Biochemist: How does a binder cover exposed hydrocarbon while also satisfying the charged and polar groups scattered around it? That is the problem at this site on a DUF4440 domain-containing protein from Burkholderiaceae.

The target is: MNAGEAPRHAALERHGERVRRLAAGDLAGLADLLDDDLVYVHSTGLVQGKAEVIGFFTQTLHVLDLRTRIAHFTVGSDMACVGLFQRMHAQLQTDPPRELCTYSYVSETWCLCGGDWRLRHFQSTALSKEAAQL

The starting nanobody is: QVQLVESGGGLVQAGGSLRLSCAASGFTFIILEMAWYRQAPGKEREWVAAIWDPGGFTRYADSVKGRFTISRDNAKNTVYLQMNSLKPEDTAVYYCNVLSLRSGNKIKDYWGQGTQVTVSA

Predicted structure:
């Protein structure tokens, strides 16, 4: 291991997998990252649990691309918080489909549950493009 | 009961400006997007501009980009379309559209009755 390549914290690796799996449409893989007691707060103010949010990304909104910039990381022994700016390019499943691009600040709370880091709380606050600086 | 009321249409000379408004009321569901469409005589309805409710992200059809600006008053559930440098080909009935999220992750459109914009040469 090179001195400048220290291992990332596992919660940061899981955060990266959330972004990758969601952008790739790997919803089964995304579900594996989610705690059964997940609270997911959409930028619209809609609050969903794990099954409902997977259904949302399956039926309602197909994510095409995510760009992120981590702004904050705070870690304890069994909880970690990741704060980030996010740009989401997505397609609403209307007829015909409608494309959109949204900007937000995201707060992720990861918990260490049985040796695995899983997403316990997700909250997205809508931003203008200018405020997100992405 | 959901209502969408457009206003601000009229007759204007080419090069002029108009501002359309659409007031949305009676919504008990989450609003995802507010948009403007238009339909010229003998043509299919076409999308003009949209604003995603959270965060105010805007999109425009190529034919109006740089001339039209969509905006929203967050407090009033009202969307506006500022139309500048109007051309005769902008003549159409302009419709307000609201896209909402219903229970069970279902999406539903709501449409206004339209407002006429006529641009004379």
């Amino acid at each position: 291991m090179n001195a400048g390549e220290a291992p990332r914290h596992a919660a940061l690796e899981r955060h990266g997998e959330r972004v990758r799996r969601l952008a790739a449409g790997d919803l089964a893989g995304l579900a594996d990252l989610l705690d059964d007691d997940l609270v997911y707060v959409h930028s619209t103010g809609l609050v969903q649990g794990k099954a409902e949010v997977i259904g949302f990304f399956t039926q309602t909104l197909h994510v095409l691309d995510l760009r992120t910039r981590i702004a904050h990381f705070t870690v304890g022994s069994d909880m970690a918080c990741v704060g980030l700016f996010q740009r989401m390019h997505a397609q609403l499943q209307t007829d015909p489909p409608r494309e959109l691009c949204t900007y937000s600040y995201v707060s992720e709370t990861w918990c260490l549950c049985g040796g695995d880091w899983r997403l316990r709380h997700f909250q997205s606050t809508a931003l203008s493009k200018e405020a997100a600086q992405l | 009961q959901v209502q969408l009321v457009e206003s601000g249409g009229g007759l204007v000379q080419a090069g002029g400006s108009l501002r359309l408004s659409c007031a949305a009321s009676g919504f008990t569901f989450i609003i995802l997007e507010m948009a403007w469409y238009r339909q010229a005589p003998g043509k299919e309805r076409e999308w003009v501009a949209a604003i995603w409710d959270p965060g105010g992200f805007t999109r425009y059809a190529d034919s109006v980009k740089g001339r039209f600006t969509i905006s929203r008053d967050n407090a009033k559930n009202t969307v506006y379309l500022q139309m500048n440098s109007l051309k005769p080909e902008d003549t159409a009935v302009y419709y307000c559209n609201v896209l909402s999220l219903r229970s069970g992750n279902k999406i539903k459109d709501y449409w206004g009755q339209g407002t006429q914009v006529t641009v004379s040469a």

Structural biologist: All the structures and binding outcomes here come from computation, and none from measurement. Numbering runs sequentially along each chain, without an antibody scheme. The parent is the best design so far.

Biochemist: What comes of changing binder tryptophan 52 to asparagine in CDR2 and leucine 99 to valine in CDR3?

Structural biologist: The mutant comes out ahead in the prediction and becomes the parent. Trp52 lies against target Leu92, Leu100 and Thr102. Asn52 keeps only Leu100 but hydrogen-bonds to the target's Cys101 backbone, while Val99 retains target Leu92 and Thr94. Trading bulk for a hydrogen bond may help, though neither edit is isolated.

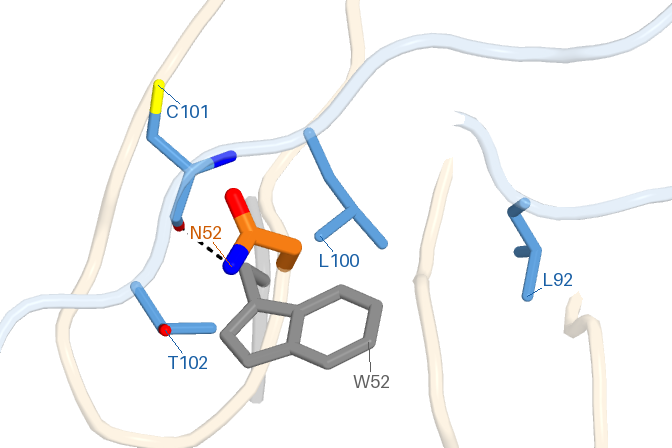
Tryptophan 52 to asparagine, with the old side chain gray, the new one orange, and target Leu92, Leu100, Cys101 and Thr102 blue. In every panel, a dashed line is a polar contact in that particular model; the text goes by what most predictions agree on, which may be fewer bonds.

Biochemist: And asparagine 105 to histidine, in CDR3?

Structural biologist: It falls far behind in the prediction. Asn105 hydrogen-bonds to target Gln48 and the Glu52 backbone, and through its own backbone to target Thr60. A ring may not fit there, but the mutant cannot be placed reliably, so its contacts are unknown.

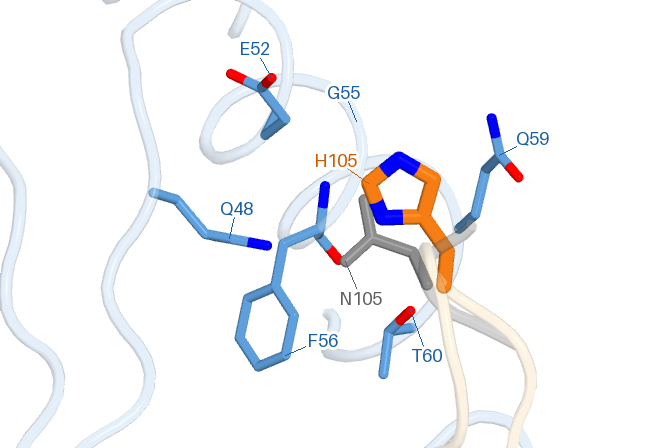
Asparagine 105 to histidine, near target Gln48, Glu52 and Thr60.

Biochemist: What about phenylalanine 57 to tryptophan, in CDR2?

Structural biologist: That edit is predicted to stabilize the complex, and it is kept. Phe57 touches target Cys101, whereas the larger indole also reaches Leu100, probably burying more nonpolar surface along that strand.

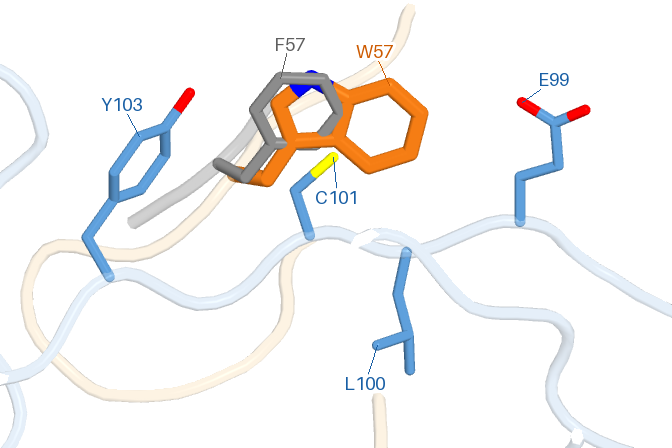
Phenylalanine 57 to tryptophan, beside target Leu100 and Cys101.

Biochemist: Suppose we change isoleucine 30 to proline in CDR1, glycine 56 to serine in CDR2 and aspartate 109 to glutamate in CDR3?

Structural biologist: Together they come out ahead in the prediction, and all carry forward. Pro30 keeps target Thr44 but loses Leu46, and Ser56 makes a new contact with target Ser128. The longer Glu109 preserves the salt bridge to target Arg98 while reaching Thr94. Any of these edits could account for the gain.

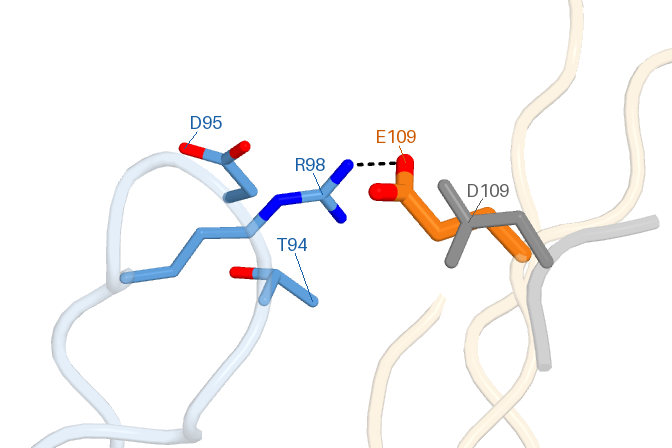
Aspartate 109 to glutamate, with target Thr94, Asp95 and Arg98.

Biochemist: How about proline 54 to arginine in CDR2, with asparagine 97 to histidine in CDR3?

Structural biologist: The pair is predicted to destabilize the complex greatly. Arg54 meets target Ala126 as proline does, but His97 loses asparagine's hydrogen bond to target Arg98. That loss may be responsible, as may the loss of proline's rigidity.

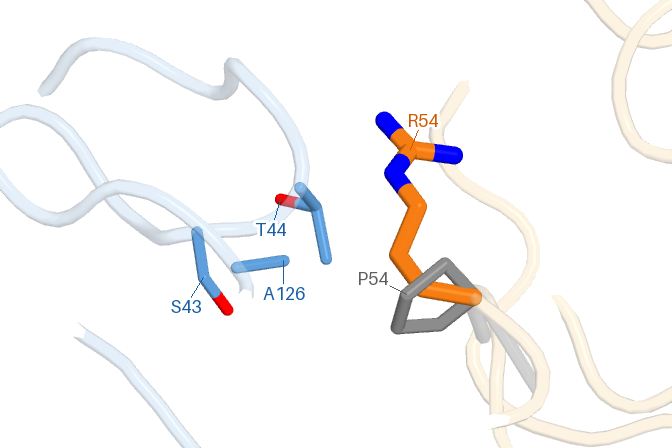
Proline 54 to arginine, near target Ser43, Thr44 and Ala126.

Biochemist: What of serine 56 to aspartate, asparagine 97 to glutamine and, in CDR3, glycine 104 to valine?

Structural biologist: This mutant lands far behind in the prediction. Asp56 only grazes target Ser128 and its neighbors, Gln97 still bonds to target Arg98, and position 104 stays marginal. Elsewhere, binder Trp57, Arg59 and Leu101 lose contacts, suggesting a wider disturbance with no single clear cause.

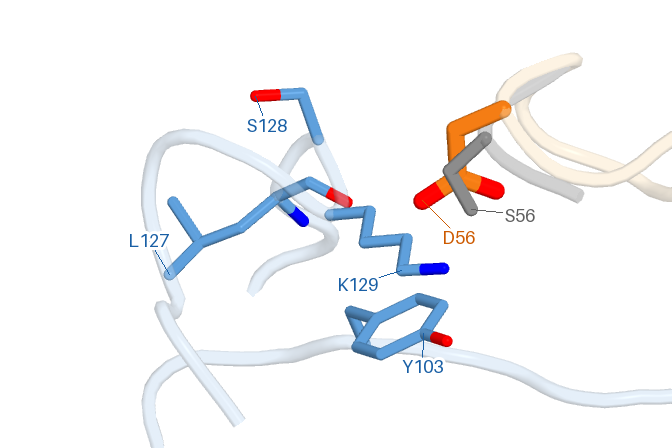
Serine 56 to aspartate, with target Tyr103, Leu127, Ser128 and Lys129.

Biochemist: And asparagine 52 to isoleucine?

Structural biologist: It comes out behind in the prediction. Ile52 rests against target Leu100, but its side chain cannot hydrogen-bond to the Cys101 backbone, and nearby binder Pro54, Ser56 and Trp57 lose contacts. I infer that the polar bond is worth more here than added hydrocarbon.

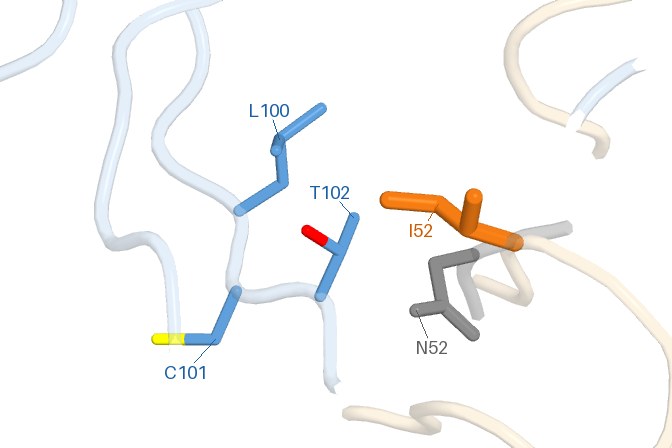
Asparagine 52 to isoleucine, beside target Leu100, Cys101 and Thr102.

Biochemist: What happens with proline 30 to alanine, asparagine 52 to tyrosine and asparagine 105 to aspartate?

Structural biologist: They are predicted to destabilize the complex severely. Position 30 exchanges target Thr44 for Leu46. Tyr52 spreads over target Thr44, Leu92, Leu100 and Thr102 but forfeits the Cys101 bond, and Asp105 drops the bonds to target Gln48 and Glu52. Broader packing apparently fails to repay those losses.

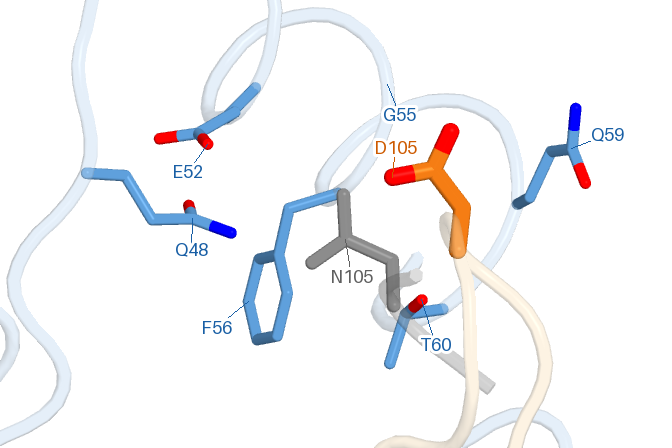
Asparagine 105 to aspartate, near target Gln48, Glu52 and Gly55.

Biochemist: Then glutamate 33 to tyrosine in CDR1, serine 56 to valine and asparagine 105 to serine?

Structural biologist: The prediction puts that mutant far behind. In the parent, Glu33 pairs with target Arg98, Ser56 touches target Ser128, and Asn105 makes its hydrogen bonds. Tyrosine removes the charge and serine shortens the reach, but without a dependable model of the complex, any explanation is conjecture.

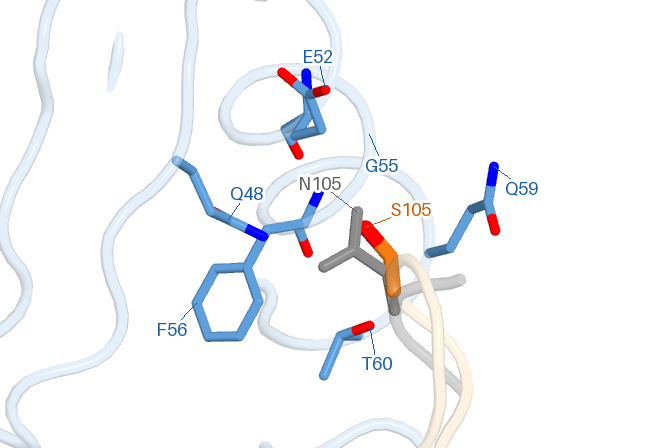
Asparagine 105 to serine, with target Gln48, Glu52 and Phe56.

Biochemist: What does asparagine 105 to aspartate do alone?

Structural biologist: It is predicted to destabilize the complex sharply. Asp105 keeps target Phe56 and the backbone bond to Thr60, but loses the bonds to Gln48 and Glu52. Aspartate has nearly asparagine's shape, yet its side chain cannot donate a hydrogen bond and brings negative charge near target Glu52. The amide itself seems to matter.

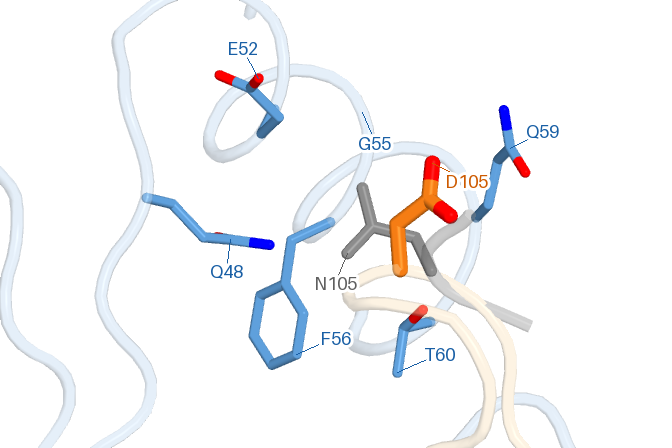
Asparagine 105 to aspartate, beside target Gln48, Glu52, Phe56 and Thr60.

Biochemist: Within CDR3, what about leucine 101 to valine, serine 103 to proline and isoleucine 107 to leucine?

Structural biologist: This combination comes out ahead in the prediction and is the new parent. Val101 keeps target Thr60 but gives up Leu46 and Phe56, Leu107 matches isoleucine's contacts, and position 103 has no lasting contact either way. Binder Arg59 gains a salt bridge to target Glu99, and binder Pro30 shifts to target Leu46. Proline might stiffen the loop, but the edited residues' contacts don't explain the gain.

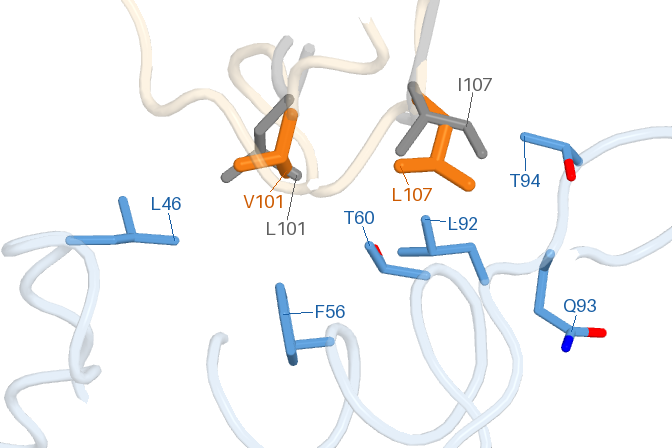
Isoleucine 107 to leucine and leucine 101 to valine, with target Leu46, Phe56, Thr60 and Leu92.

Biochemist: And proline 30 to leucine, alanine 35 to valine in CDR1, and glycine 104 to serine?

Structural biologist: They come out far behind in the prediction. Leu30 still meets target Leu46, positions 35 and 104 remain peripheral, and binder Asn105 loses contact with target Gly55. Such small changes leave the large setback unexplained.

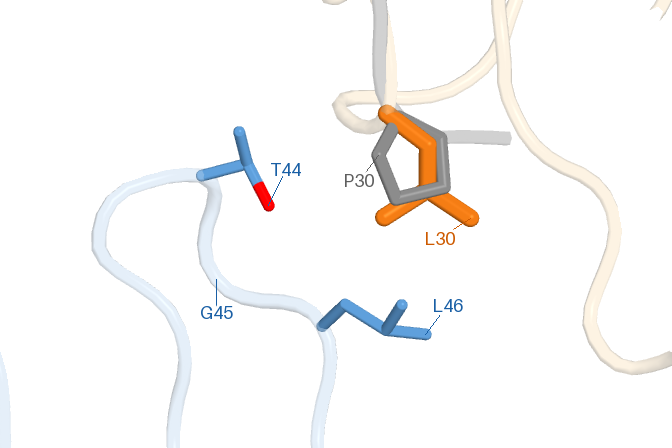
Proline 30 to leucine, near target Thr44, Gly45 and Leu46.

Biochemist: How does glutamate 33 to tryptophan fare with arginine 59 to tyrosine, in CDR2?

Structural biologist: A large destabilization is predicted. Trp33 lies against target Leu92 and Arg98, and Tyr59 against target Leu100 and Cys101, but the salt bridges to target Arg98 and Glu99 vanish. Binder Asn52 also loses its hydrogen bond. Aromatic surface looks like a poor substitute for matched charges here.

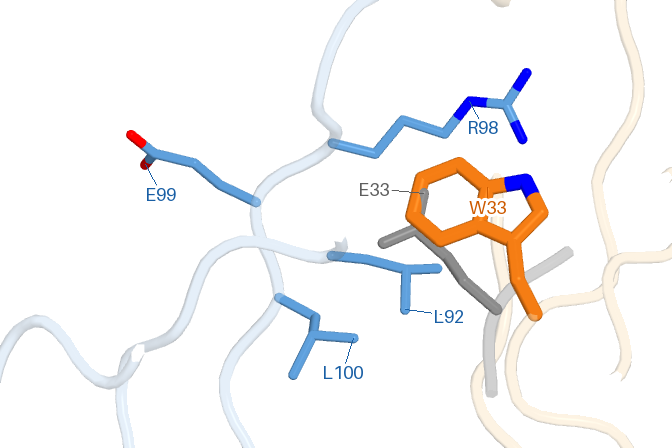
Glutamate 33 to tryptophan, with target Leu92, Arg98, Glu99 and Leu100.

Biochemist: What about leucine 32 to tyrosine in CDR1, asparagine 97 to lysine and asparagine 105 to aspartate?

Structural biologist: That mutant is far behind in the prediction. The nanobody sits differently, and the edited positions lose their hold on the target, including Leu92, Arg98 and Gln48. Asp105 is already costly alone, and Lys97 may also repel target Arg98.

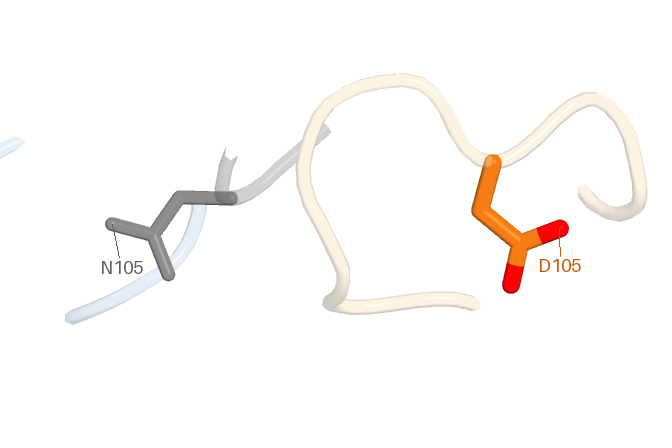
Asparagine 105 to aspartate, with the parent overlaid on the new pose and no target residue near enough to draw.

Biochemist: And leucine 32 to isoleucine, serine 56 to methionine and valine 99 to alanine?

Structural biologist: These are predicted to destabilize the complex heavily. Ile32 keeps target Leu92, and Met56 extends from target Ser128 to Ala126 and Leu127, but the smaller Ala99 hardly reaches target Leu92 and Thr94. Binder Asn52 loses its hydrogen bond and Arg59 its salt bridge. A new bond from binder Glu109 to the target's Asp95 backbone apparently cannot compensate.

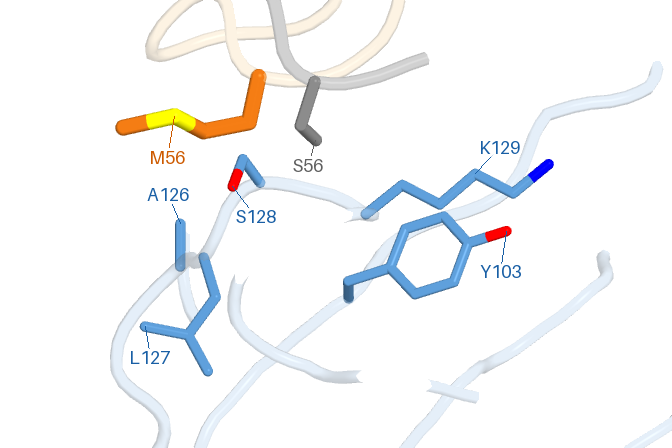
Serine 56 to methionine, beside target Ala126, Leu127 and Ser128.

Biochemist: Which design is best overall?

Structural biologist: The parent carrying Pro30, Asn52, Ser56, Trp57, Val99, Val101, Pro103, Leu107 and Glu109. It comes out far ahead of the start in the prediction, with a confidently modelled interface.

Its sequence is: QVQLVESGGGLVQAGGSLRLSCAASGFTFPILEMAWYRQAPGKEREWVAAINDPGSWTRYADSVKGRFTISRDNAKNTVYLQMNSLKPEDTAVYYCNVVSVRPGNKLKEYWGQGTQVTVSA

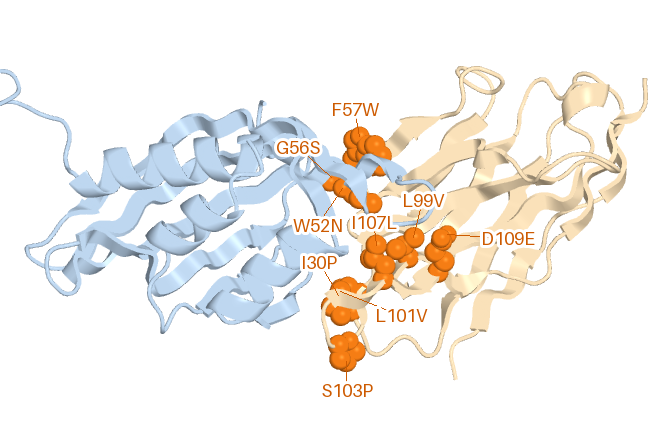
The final complex, with the target pale blue, the binder pale orange and side chains that differ from the start as orange spheres.

Biochemist: So what does this target want from a binder?

Structural biologist: The predictions favor asparagine at binder positions 52 and 105, where small neutral amides can bond to the target's backbone, and a broad aromatic ring at 57. Single edits support those choices.

The rest is less certain, because it draws on combined edits. The favored binder surrounds target Arg98 with acidic Glu33 and Glu109 and neutral Asn97, and answers target Glu99 with Arg59. Its aliphatic Leu32, Val99 and Leu107 cover target Leu92.

The predictions argue against an acid or a histidine at binder position 105, and against adding hydrophobic bulk at the expense of a hydrogen bond or salt bridge.